A valine at the start of a target strand lay at the centre of this site, touched by both a strand and a helix of the binder. The target was isoform 5 of mitogen-activated protein kinase-binding protein 1, possibly only one domain of it, and the binder was a 63-residue minibinder. All structures and binding effects described here were computed, not measured.

Target sequence: MAVEGSTITSRIKNLLRSPSIKLRRSKAGNRREDLSSKVTLEKVLGITVSGGRGLACDPRSGLVAYPAGCVVVLFNPRKHKQHHILNSSRKTITALAFSPDGKYLVTGESGHMPAVRVWDVAEHSQVAELQEHKYGVACVAFSPSAKYIVSVGYQHDMIVNVWAWKKNIVVASNKVSSRVTAVSFSEDCSYFVTAGNRHIKFWYLDDSKTSKVRC

Starting binder sequence: LTEDERRGIKRYRVRLRDGDRVAIVFLKANMRDPESEDELLEEIAENIGLFGFDNPDLELTEL

A model of the two together, with the target as the first chain:
């Protein structure tokens, strides 16, 4: 076993591997009272999502959001202050984006039966939970009015969903044939674009209220 | 005695490395009386576990 078995560092490493600690990290409905009573996060440096999907900025306020495992870090660079939001499911955050007015943040998460979650930025609280993906969420974006969210699934469940998120309904969905790394709406909200490795597609929303998008 | 010591507050810096991924985490432990060292280490491990490193190299420093 480890030659460092008695050091503080080696003891923490062993605890990180223990079944009880791993179970606590994976449980929904976490042990918030235990975490808040003794040890809390003060500052986090590091981003756990690669590429451009791992950093969001609200140009109106200058607030920056990035994922660190199961934690959303909200960083105010002018005040050098962080706020930390623990993901409700304790699942790793895979994507995030601000609404255009900066009032909301949408997140995607890893794992089985992942949710797309919407957070109130000022109150640091969840305001929506959208659950139609099966195997991780790769990309999320708000429409220009923040009325809609588009989400795209990751490996095994490559589906694009368009949500009327305040009503908690999927207003349109379709499949994608290749990995998507970015998604964006047009300014007039008549279409959105998915992009990835050898992939660029335009998706048009039908004003007659069909539940399907077409490329 | 520092102000933190009067209030029973300890601060830690934890550097986590797993391959090319690095994170630096600053923790605040709010303990009034001596607690069991095992309980403190468990709380530290729970906070570190939020970052999803499977087998990190870690360095803990009390500030």
């Amino acid at each position: 076993m480890a030659v460092e078995g008695s050091t503080i560092t080696s003891r923490i490493k062993n605890l990180l591997r223990s079944p009880s600690i791993k179970l606590r990290r994976s449980k929904a409905g976490n042990r918030r009272e235990d975490l808040s009573s003794k040890v809390t996060l003060e500052k986090v440096l590091g981003i756990t999502v690669s590429g451009g999907r791992g950093l969001a900025c609200d140009p109106r306020s200058g607030l920056v959001a990035y994922p660190a495992g199961c934690v959303v870090v909200l960083f105010n660079p002018r005040k050098h202050k962080q706020h930390h939001i623990l993901n409700s499911s304790r699942k790793t955050i895979t994507a995030l984006a601000f609404s255009p007015d900066g009032k909301y943040l949408v997140t995607g998460e890893s794992g089985h039966m992942p949710a797309v979650r919407v957070w109130d930025v000022a109150e640091h609280s969840q305001v929506a939970e959208l659950q139609e993906h099966k195997y991780g969420v790769a990309c999320v974006a708000f429409s220009p009015s923040a009325k809609y969210i588009v989400s795209v699934g990751y490996q095994h469940d490559m589906i694009v969903n368009v949500w009327a998120w305040k009503k908690n309904i999927v207003v349109a969905s379709n499949k994608v044939s290749s990995r998507v790394t970015a998604v964006s709406f047009s300014e007039d909200c008549s279409y959105f674009v998915t992009a990835g490795n050898r992939h660029i597609k335009f998706w048009y929303l039908d004003d007659s209220k069909t539940s399907k998008v077409r490329c | 005695l520092t102000e933190d010591e009067r209030r029973g507050i300890k601060r830690y810096r934890v550097r986590l490395r797993d391959g090319d991924r690095v994170a630096i985490v600053f923790l605040k432990a709010n303990m009034r009386d001596p607690e069991s060292e095992d309980e403190l280490l468990e709380e530290i491990a729970e906070n570190i576990g939020l970052f999803g490193f499977d087998n990190p190299d870690l360095e803990l420093t009390e500030l």

The binder's second strand paired with the target strand containing that valine, V39, while its second helix met both the helical and the strand regions of the target. Each design made one change to the parent sequence, meaning the best sequence up to that point, and was compared with it.

## Design 1: L27G

Binder L27, in the second strand, rested against target V39 and L41. Replacing it with glycine was expected to reduce affinity, and the change was dropped. No reliable bound arrangement emerged. Glycine probably left a hydrophobic patch uncovered and may also have loosened the strand.

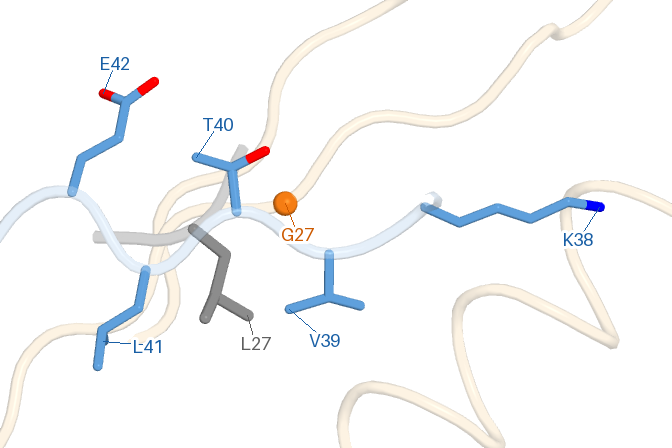
L27G is shown with the old side chain in gray, the new residue in orange and target K38, V39, T40, L41 and E42 in blue. Here and below, any dashes link polar atoms that lie close in one sampled model; the description keeps to bonds found in a majority of the models.

## Design 2: A29Y

Farther along that strand, tyrosine replaced binder A29, which only grazed target K38 and V39. This design was expected to be a weaker binder and was set aside. It could not be placed on the target with confidence, suggesting that this spot beside the paired backbones suited a small, neutral side chain.

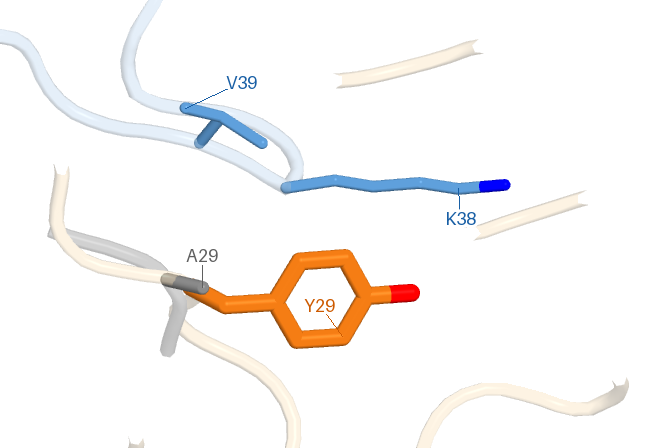
A29Y is shown beside target K38 and V39.

## Design 3: D33L

Binder D33, a loop residue with no lasting target contact, became leucine. The change was expected to enhance affinity and entered the parent sequence.

L33 lay against target K38, probably using the hydrocarbon part of the lysine as a nonpolar surface. Elsewhere, binder R21 and F53 reached target T48, a backbone hydrogen bond with target C70 passed from binder L50 to F51, and L50 left target V71. The predicted gain may therefore have extended beyond the loop.

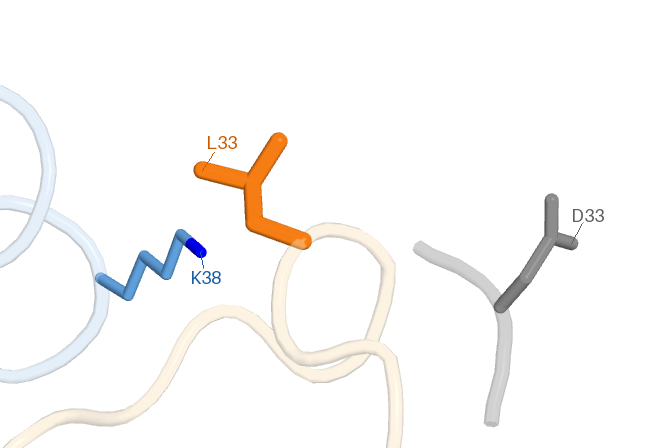
D33L is shown near target K38, with the old binder superimposed on the new pose.

## Design 4: A23V

A23V enlarged a second-strand residue that lightly touched target L45, G46 and A68. A stronger binder was expected, so valine was retained alongside L33. V23 made only glancing contacts, with target V44, L45, G46 and T48, which did not clearly explain the result. The preference of β-branched residues for strands may have contributed.

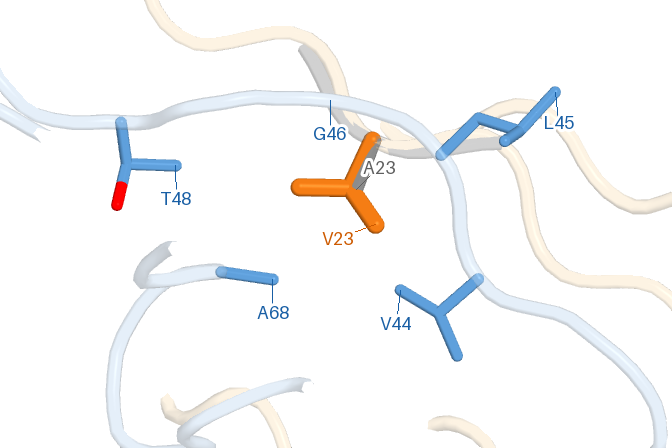
A23V is shown among target V44, L45, G46, T48 and A68.

## Design 5: N30Y

Tyrosine replaced binder N30, a second-strand residue whose backbone was hydrogen-bonded to that of target K38. Affinity was expected to stay about the same, and the parent sequence stood. Y30 preserved the bond and also leaned on K38. The extra contact apparently added little to an interaction made through the main chain.

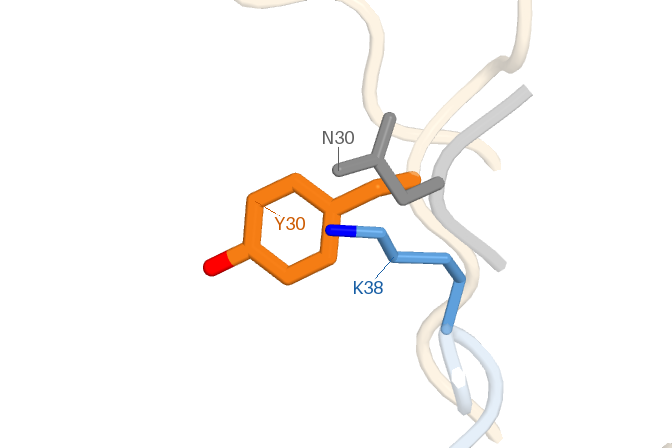
N30Y is shown with target K38.

## Design 6: L50F

In the second helix, binder L50 sat against target V71 and L86. Phenylalanine there was expected to make little difference to affinity and was not adopted. F50 touched target L86 and formed a backbone hydrogen bond with C70, but lacked the V71 contact. The larger ring seemed to offer no better fit than leucine.

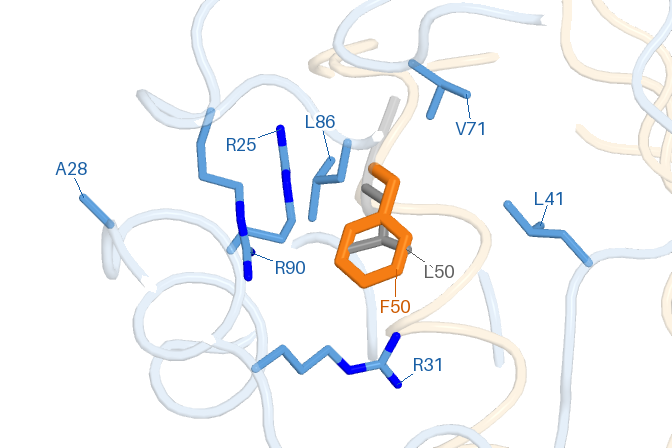
L50F is shown amid target R25, A28, R31, L41, V71, L86 and R90.

## Design 7: E43D

E43D shortened a second-helix residue that contacted target K38 and V39 and hydrogen-bonded to their backbone. The design was expected to bind about as strongly as the parent sequence, which was kept. D43 still touched V39 but exchanged the hydrogen bonds for a salt bridge with target R24, plausibly an even trade.

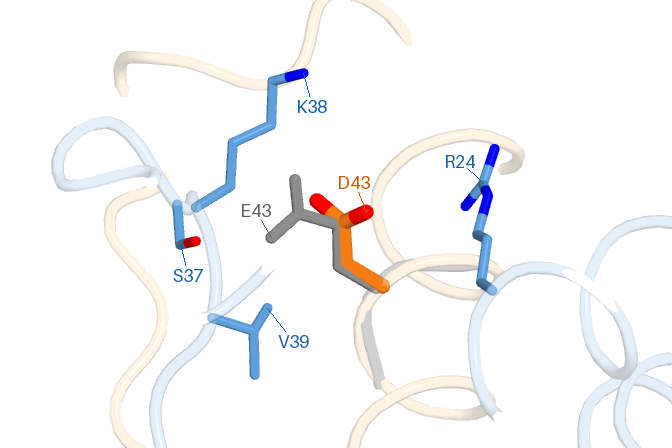
E43D is shown with target R24, S37, K38 and V39.

## Design 8: L58W

Binder L58, in the third strand, met T9 and K13 on a target helix. No appreciable shift in affinity was expected from tryptophan, and leucine stayed. W58 covered target T9, I12, K13 and L16, and binder L50 gained contact with target L41. The cost of accommodating the large ring may have offset the wider coverage.

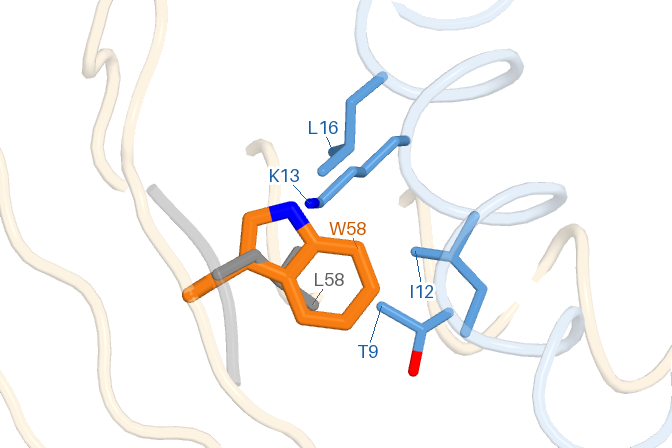
L58W is shown against target T9, I12, K13 and L16.

## Design 9: N30E

Binder N30, paired through its backbone with target K38, was changed to glutamate. This was expected to leave affinity essentially unchanged and was not carried forward.

The backbone bond persisted. Binder E35 took over from E39 as the salt-bridge partner of target K38, binder L33 lost contact with that lysine, and binder G49 lost its hydrogen bond to target R25. Together with N30Y, the result suggested that position 30 contributed mainly its backbone.

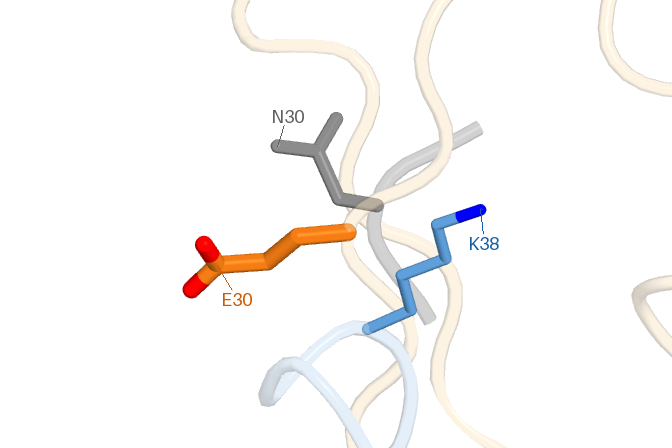
N30E is shown next to target K38.

## Design 10: L41D

Aspartate replaced binder L41, a second-helix residue that lay against target R11 and I12. The resulting design was expected to be a stronger binder and became the parent sequence.

D41 formed a salt bridge with target R11 while still touching I12. Binder L33 and L60 gained contacts with target S37 and I8, respectively, whereas binder D38 lost its bridge to target R11 and binder E46 no longer packed closely with target R24. A carboxylate at position 41 probably complemented the charge of target R11 better than leucine could.

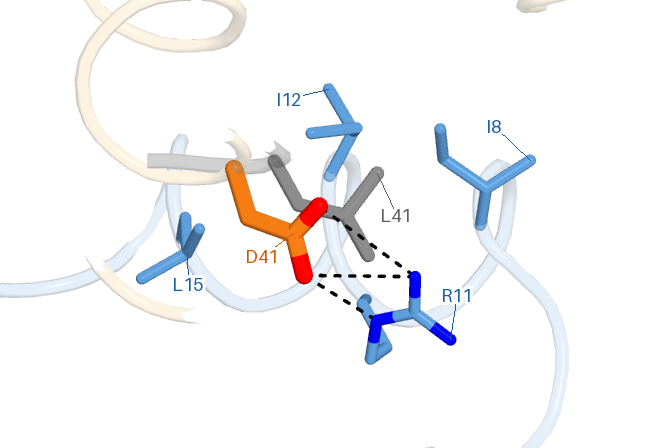
L41D is shown with target I8, R11, I12 and L15.

## Design 11: I24A

Binder I24, in the second strand, shared a backbone hydrogen bond with target L45. Trimming it to alanine was expected to reduce affinity sharply, so isoleucine remained. The modelling yielded no dependable complex. Because alanine can make the same backbone bond, that contact did not explain the loss. The isoleucine side chain may have supported the binder's fold and held the strand ready for pairing.

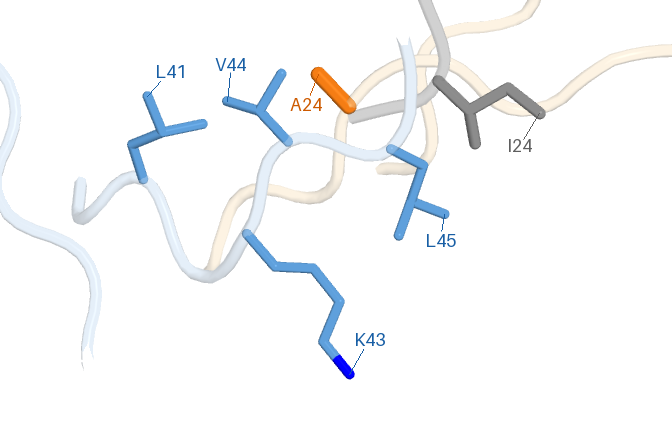
I24A is shown alongside target L41, K43, V44 and L45.

## Design 12: E39Y

Binder E39, in the second helix, lay along target K38 and formed a salt bridge with it. With tyrosine in its place, a weaker binder was expected, and the parent sequence was retained.

Y39 found no persistent partner. Binder E35, S36 and E43 gained hydrogen bonds to target K38, but binder L33 and L50 lost touch with target S37 and R90, respectively. The new bonds apparently did not make up for the missing charge pair and packing.

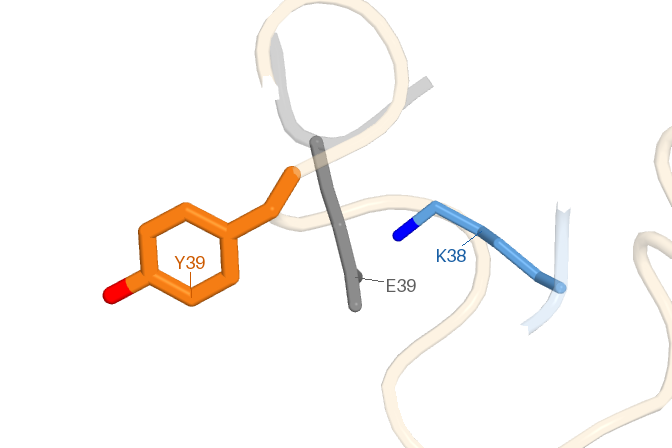
E39Y is shown near target K38.

## Design 13: R11W

The binder's own R11, in the first strand, touched target E42 and formed a salt bridge with it. R11W was expected to reduce affinity and was not kept. Tryptophan still contacted E42 but could not pair with its charge, which was the likely cause. Binder F53 and L58 gained contacts with target T48 and I12, while binder L33 and L50 lost those with target S37 and R90.

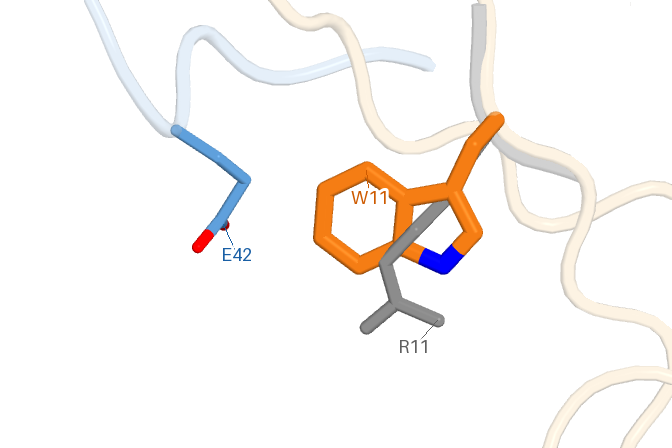
R11W is shown beside target E42.

## Design 14: N55Q

N55Q lengthened a binder loop residue that only brushed target R17. Similar affinity was expected, leaving the parent sequence as it was. Q55 remained at the fringe of R17, although binder F53 gained contact with target T48. Exchanging one neutral amide for another probably mattered little at this edge of the interface.

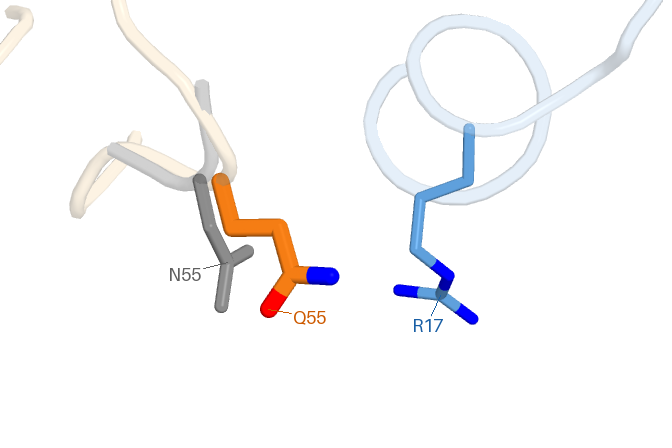
N55Q is shown with target R17.

## Design 15: A29D

Aspartate replaced binder A29, the second-strand residue in faint contact with target K38 and V39. This design was expected to be a much weaker binder and was discarded. No trustworthy binding arrangement was obtained. Despite the nearby lysine, the carboxylate may have been crowded or poorly solvated, and aspartate also tends to disfavor strands. As with A29Y, the result pointed to a preference for a small, neutral residue.

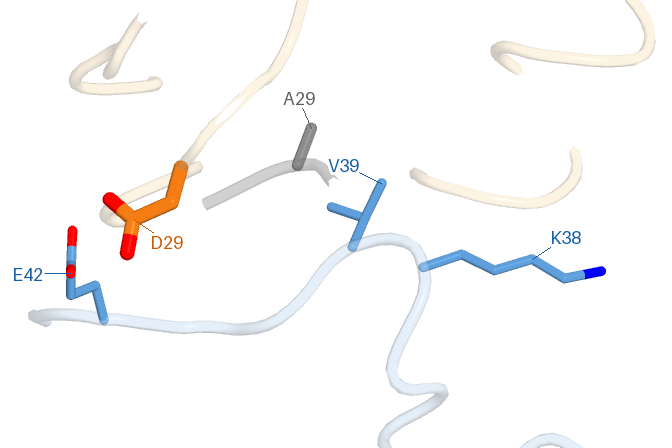
A29D is shown with target K38, V39 and E42, with the variant superimposed on the earlier design's pose.

## The resulting binder

The best design overall was A23V/D33L/L41D, which was expected to be a much stronger binder than the starting sequence. Its interface was predicted with confidence.

Final binder sequence: LTEDERRGIKRYRVRLRDGDRVVIVFLKANMRLPESEDELDEEIAENIGLFGFDNPDLELTEL

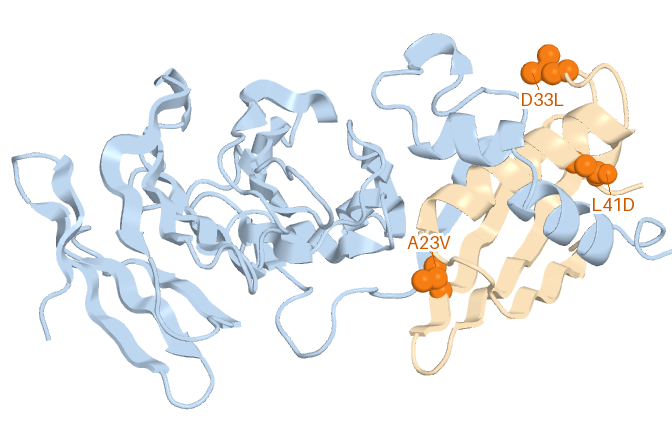
The whole final complex is shown with the target in pale blue, the binder in pale orange and the side chains of A23V/D33L/L41D as orange spheres.

The predictions favored a binder strand that paired with target residues 38–45 through the backbone of positions 24, 26, 28 and 30. Along that strand they favored β-branched residues at 23 and 24, leucine at 27 to cover target V39 and L41, and alanine at 29. Leucine at loop position 33 added contact with target S37 and K38. Hydrophobic binder residues at 50 and 51 covered the patch around target V71, and those at 48, 58 and 60 met the first target helix.

Around these contacts, the predictions favored complementary charges: binder R11 opposite target E42, binder E39 opposite target K38, and binder D41 opposite target R11. The alternatives tried at binder positions 30, 43, 50, 55 and 58 were tolerated without expected benefit. The changes predicted to be worth avoiding were removing side-chain bulk at 24 or 27, placing a large or acidic residue at 29, and replacing the charged residues at 11 or 39 with aromatic ones.